# Minibinder mutations against a DUF7673 protein

The target is a DUF7673 domain-containing protein from Pseudomonadota.

Target sequence: MLYTLGDLDALHRLLKIAQNRSGQSRRVANFLLAWWNASRDGGFDLTDLWNVDTEIAEDMVTVFRMVSTCRYYPDHFGLGEDFEGLVTQWRSARRKTRRA

Starting binder sequence: SNKVSKEAKKEFLEDVEEMKRQLPGVPERVKKFIRAQIKYIEKMVKTGNYSVKPLREVAENGLSILEQLDEEQ

Co-folded model of the target and the binder:
């Protein structure tokens, strides 16, 4: 068993949070996008675990463990379009390039 | 020639049919996941260009998620 329904539920909770527009939504998006494509979309600062609600940090740990063992990208879970939506929301300049 | 057996191919397609049968009764978050597994397995079986063990893993995980969902009820 590579991952459980509970792992998928943690992933979906994080995705929902990342689709909001708060500061912790941005930190969750940074976490997820580092998995999606860190070279294109940037990495995740581990100290941001201190700057999200405890339940969110616990879900991040759950997903991190899943990624460490299952070696699949989000599109394996059917979330490719959702993750590209995060790229659009958090990494796109309004019309051109990512802002400095 | 490639020696993916007719038995393995049949088993993968039977797993896909089981996933399809269960699909209407599951929450949307699980539907997305299962649709992705169905699409991937059907693609790999159609092309024949796959290793059996990795593809079996995908099918087993997909069916296991459905079993876990049933156990929650």
């Amino acid at each position: 068993m590579l991952y459980t329904l509970g792992d998928l539920d943690a992933l979906h909770r994080l995705l929902k949070i990342a689709q909001n527009r708060s500061g912790q939504s941005r930190r969750v998006a940074n976490f997820l996008l580092a998995w999606w494509n860190a070279s294109r979309d940037g990495g995740f600062d581990l100290t941001d675990l201190w700057n999200v609600d405890t339940e969110i940090a616990e879900d991040m740990v759950t997903v991190f463990r899943m990624v460490s063992t299952c070696r699949y990208y989000p599109d394996h879970f059917g979330l490719g379009e959702d993750f590209e939506g995060l790229v659009t929301q958090w990494r796109s300049a309004r019309r051109k390039t990512r802002r400095a | 020639s490639n020696k993916v057996s007719k038995e393995a191919k049949k088993e993968f397609l039977e797993d896909v049919e089981e996933m399809k049968r269960q699909l209407p009764g599951v929450p949307e978050r699980v539907k997305k996941f299962i649709r992705a597994q169905i699409k991937y397995i059907e693609k790999m079986v159609k092309t024949g260009n796959y290793s059996v063990k990795p593809l079996r893993e995908v099918a087993e995980n997909g069916l296991s998620i459905l079993e876990q969902l049933d156990e929650e009820q």

All structures and binding outcomes here are computed predictions, not measurements.

## Mutant 1

The binder changes E to I at position 57 and L to G at position 69, with a strongly negative predicted effect. Both lie in helix 3. I57 keeps the contact with target L2, but G69 hardly reaches target L5, where leucine used to pack. Glycine probably costs both hydrophobic contact and helix stability.

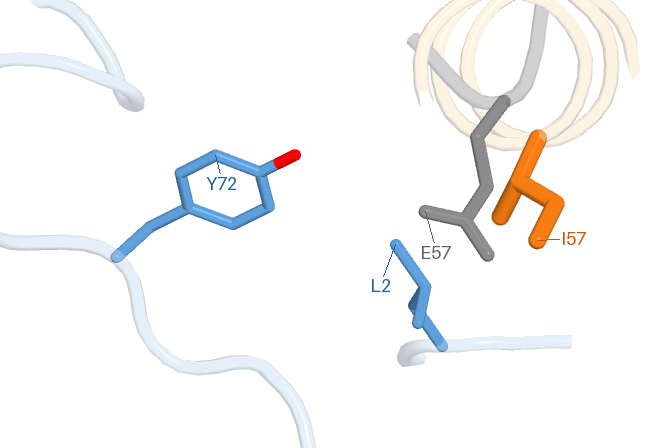
E to I at position 57 near target L2 and Y72, with the old side chain gray, the new one orange and target residues blue. Dashes in these pictures mark polar contacts in a single prediction; the discussion ignores those that don't recur across predictions.

## Mutant 2

Helix 2 takes K to I at position 32 and F to I at position 33, and the predicted effect is sharply negative. Binder K32 had a salt bridge with target D82, while F33 lay against target Y3, L8 and F77. The mutant cannot be placed reliably, and losing either the charge or the ring could be responsible.

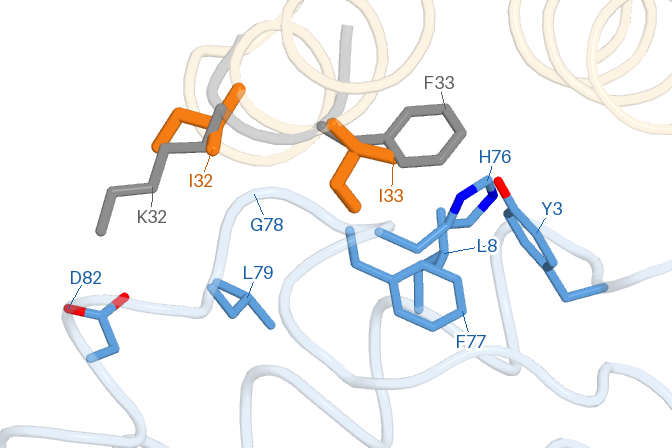
Isoleucines replacing K32 and F33, with target Y3, L8, F77 and D82.

## Mutant 3

For F to Q at position 33 with L to F at position 69, the prediction is strongly negative. No dependable complex emerges. Polar glutamine plausibly suits the target's Y3, L8 and F77 patch poorly, and phenylalanine may crowd target L5.

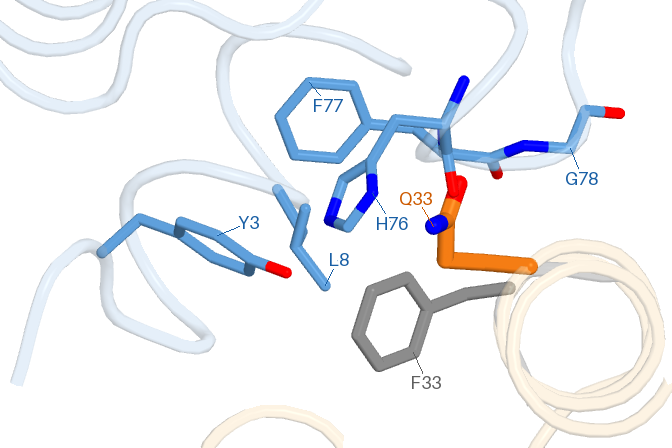
F to Q at position 33, overlaid on the earlier design's pose, with target Y3, L8 and F77.

## Mutant 4

Changing R to H at position 29 and N to D at position 61 has a positive predicted effect. In helix 2, H29 replaces arginine's salt bridge to target D9 with a hydrogen bond and still rests on target H12. In helix 3, position 61 shifts from target L2 and Y3 to M1 and Y3, where an acid may suit the nearby amino terminus. Neither mutation can be credited alone, and both enter the working design.

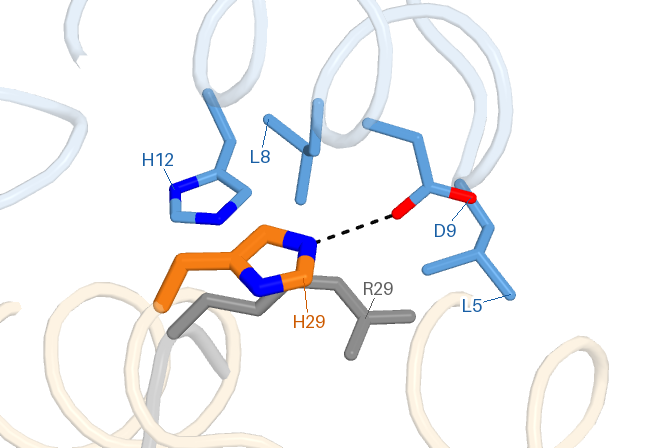
R to H at position 29, with target L5, L8, D9 and H12.

## Mutant 5

V to Y at position 30 and I to M at position 34, both in helix 2, give a strongly negative prediction. Binder V30 only grazed target L5, and I34 had no lasting target contact. Without a trustworthy model of the complex, the cause stays open.

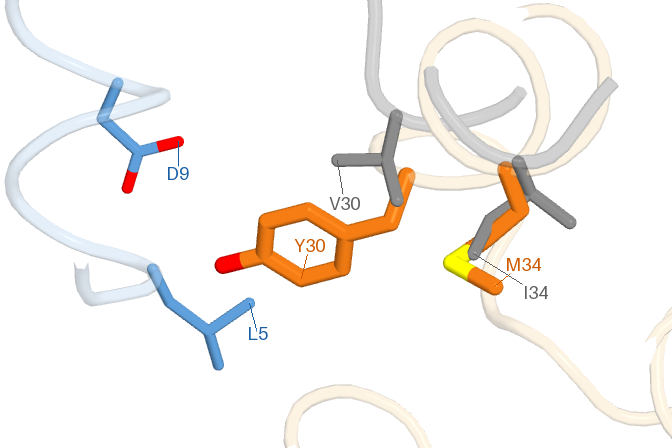
V to Y at position 30 and I to M at position 34, with target L5 and D9.

## Mutant 6

This mutant combines V to Y at position 30, S to D at position 51 and E to Q at position 72. The predicted effect is large and negative. Binder Y30 meets target L5 and hydrogen-bonds to target D9, while binder H29 loses its own bond to that residue. Loop position 51 stays off the interface, and Q72 in helix 3 remains against target L5.

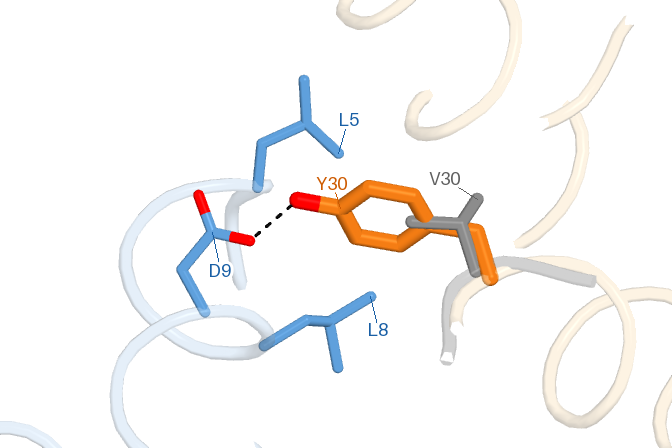
V to Y at position 30, with target L5, L8 and D9.

## Mutant 7

With just V to Y at position 30 and E to Q at position 72, the prediction is again strongly negative. Binder Y30 once more displaces H29 as the partner of target D9, so the loop mutation is not needed for the decline.

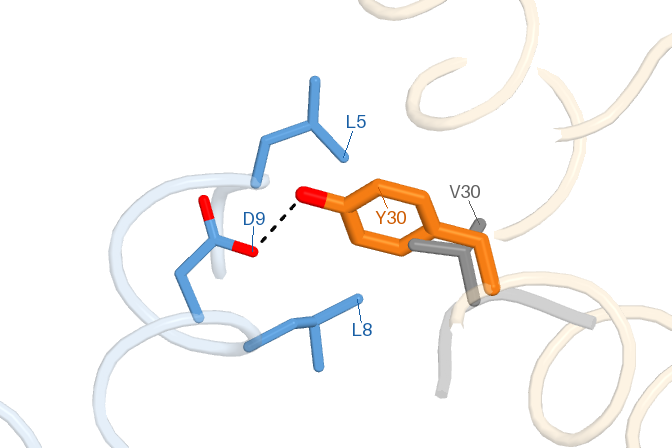
Tyrosine replacing V30 beside target L5, L8 and D9.

## Mutant 8

Pairing V to Y at position 30 with E to Q at position 57 is predicted to be strongly negative. Binder Y30 covers target L5, L8 and H12 and takes over the bond to D9, while binder Q57 gains contact with target L2. A broader interface is not necessarily a better one.

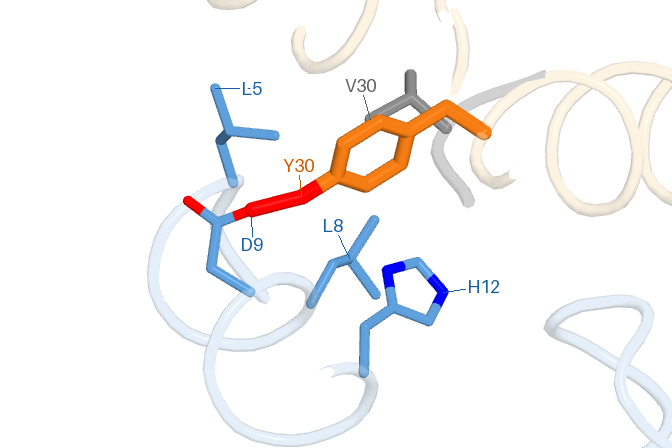
V to Y at position 30, with target L5, L8, D9 and H12.

## Mutant 9

N to F at position 2, V to Y at position 30 and I to M at position 34 have a heavily negative predicted effect. Binder N2 is a loop residue with no stable target contact. As in mutant 5, the binding geometry is too uncertain to explain the result.

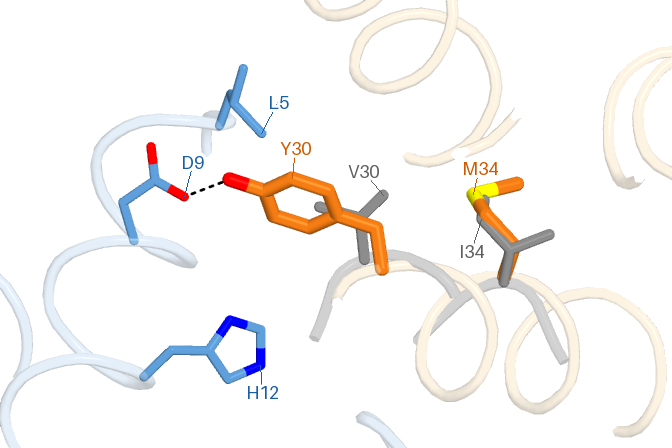
Tyrosine and methionine replacing V30 and I34, with target L5, D9 and H12.

## Mutant 10

The mutations are Y to I at position 40, K to A at position 53 and E to Q at position 57, and the predicted effect is positive. None of these sites held a steady target contact. Now I40 in helix 2 brushes target H76, Q57 brushes target M1, and A53 in helix 3 stays clear.

The benefit may be indirect: binder Q37 and D61 gain hydrogen bonds to target H76 and Y3 respectively, and binder K32 settles against target G78. All three mutations join the working design.

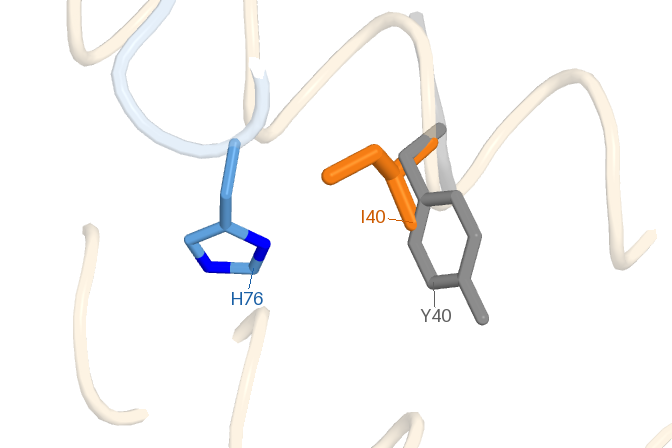
Y to I at position 40, with target H76.

## Mutant 11

A negative predicted effect follows from V to Y at position 30, A to Q at position 36 and E to Q at position 72. Binder A36, in helix 2, only skimmed target H76, F77 and G78, whereas the longer Q36 hydrogen-bonds to the backbone of target D75. Binder Y30 bonds to target D9, but binder H29 and D61 lose their hydrogen bonds to the target.

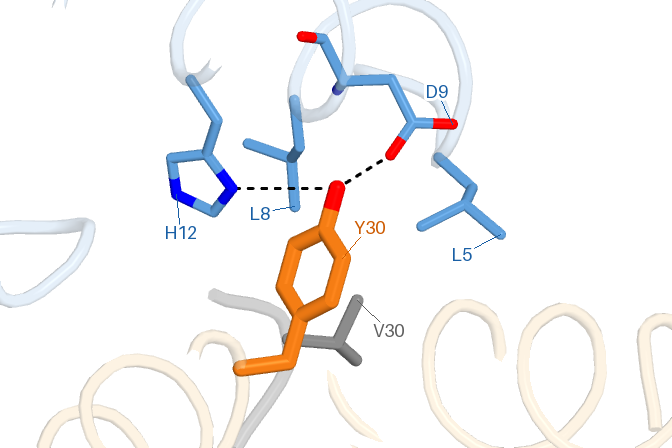
Tyrosine replacing V30 near target L5, L8, D9 and H12.

## Mutant 12

A to Q at position 36 and E to Q at position 72 are together predicted to be neutral, and neither is kept. Binder Q36 bonds to the target D75 backbone and Q72 removes a like charge near target D9, without net gain. Mutant 11 differs only by Y30, which ties its decline to the tyrosine.

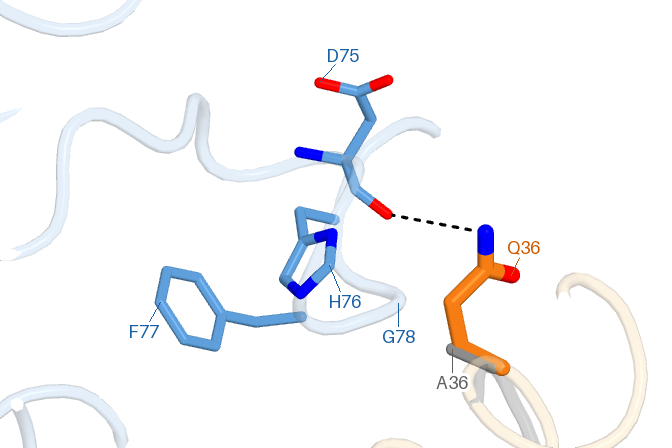
A to Q at position 36, with target D75, H76, F77 and G78.

## Mutant 13

When M to I at position 19 accompanies A to Q at position 36, the predicted effect is strongly negative. Binder Q36 behaves as in mutant 12 and position 19 stays off the target, so contacts do not explain this. Branched isoleucine in helix 1 may disturb the binder's own fold.

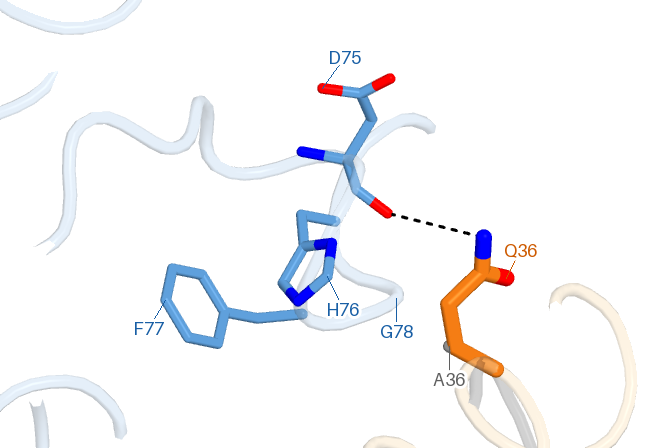
Glutamine replacing A36 beside target D75 through G78.

## Mutant 14

Q to R at position 22, V to Y at position 30 and E to Q at position 72 produce a sharply negative prediction. Position 22, in helix 1, has no steady target contact before or after. Binder Y30 lies against target L5, L8 and D9, yet binder H29 keeps its hydrogen bond, so losing that bond cannot be the whole explanation for the tyrosine mutants.

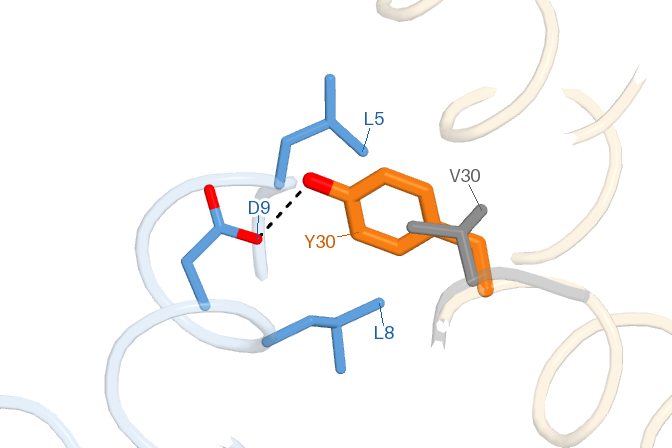
V to Y at position 30 near target L5, L8 and D9.

## Mutant 15

Helix 3 receives A to E at position 53, D to N at position 61 and Q to E at position 68, with a negative predicted effect. Binder N61 holds target Y3 but loses M1. Binder E68 keeps the backbone bond to target L5 and adds contact with T4, while binder E53 stays clear. The lost contact, or extra acids facing an acidic target, could be the cause.

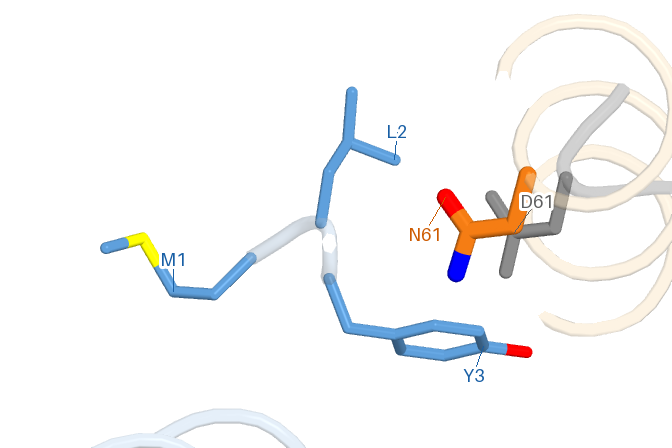
D to N at position 61, with target M1, L2 and Y3.

## Mutant 16

For V to Y at position 30 with A to Q at position 36, the prediction is negative. The new side chains bond to target D9 and the D75 backbone respectively, while binder H29 and D61 lose their bonds to target D9 and Y3. The added bulk may shift how the binder sits.

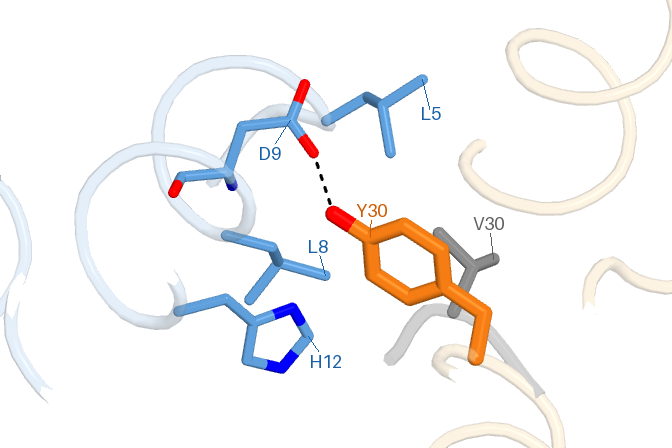
V to Y at position 30 among target L5, L8, D9 and H12.

## Mutant 17

Changing K to N at position 32, I to H at position 40 and D to L at position 61 has a large negative predicted effect. The salt bridge to target D82 disappears, as does binder Q37's bond to the target H76 side chain, and binder H40 makes no steady contact. Binder L61 touches target M1, L2 and Y3 but loses the hydrogen bond. Hydrophobic contact apparently does not replace these polar links.

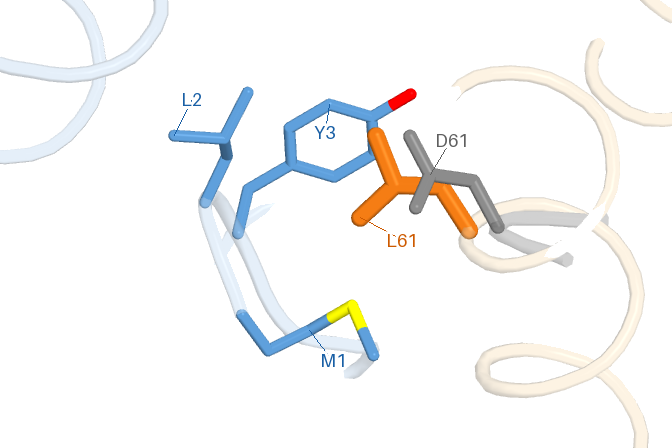
D to L at position 61, with target M1, L2 and Y3.

## Mutant 18

V to Y at position 30, L to I at position 69 and E to Q at position 72 give a neutral prediction, leaving the working design unchanged. Binder I69 and Q72 stay on target L5, and Y30 takes over H29's contacts with target D9 and H12. Isoleucine may help accommodate the tyrosine, though it is never tested alone.

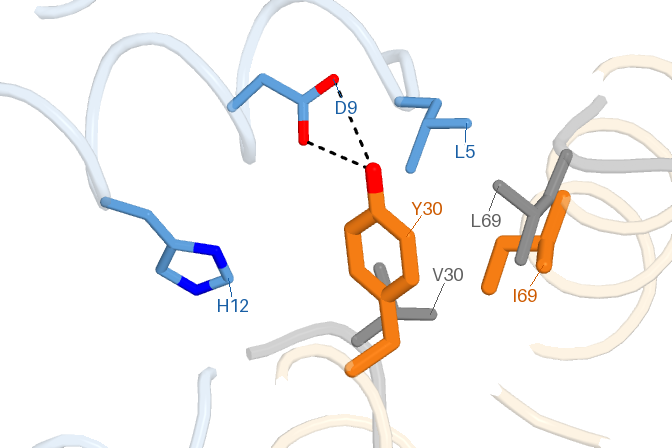
V to Y at position 30 and L to I at position 69, with target L5, D9 and H12.

## The best design and what the target wants

Mutant 10 is the best design, predicted to be far better than the start. It carries H29, I40, A53, Q57 and D61.

Final binder sequence: SNKVSKEAKKEFLEDVEEMKRQLPGVPEHVKKFIRAQIKIIEKMVKTGNYSVAPLRQVAEDGLSILEQLDEEQ

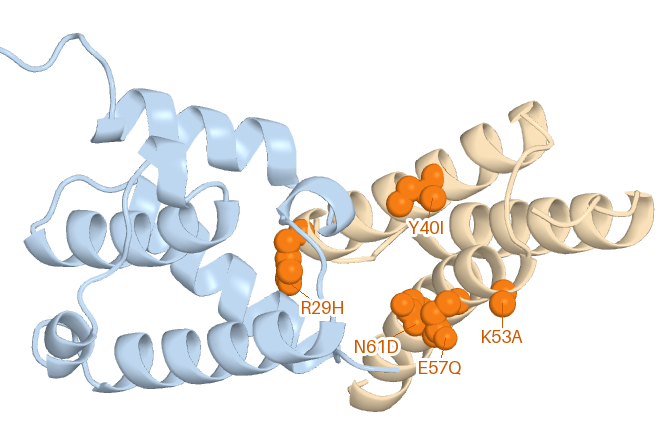
The final complex, target pale blue and binder pale orange, with side chains that differ from the start as orange spheres.

The predictions favor a hydrophobic center built from helices 2 and 3: aromatic F33 against target Y3, L8 and F77, aliphatic I65 across target M1, Y3, T4, L5 and L8, and an aliphatic residue at position 69 against target L5.

Around it, they favor polar partners on the binder: H29 for target D9 and H12, positively charged K32 for target D82, Q37 for target H76, D61 for target M1 and Y3, and Q68 for the target L5 backbone. These preferences rest on modelled contacts and grouped mutations, and Q37 and I65 are never varied.

The predictions generally disfavor tyrosine at binder position 30, despite its extra contacts. They also argue, less directly, against glycine at 69, isoleucine at 19 and replacing K32, F33 or D61. Preserving the existing polar links looks more useful than adding bulk to reach more of the target.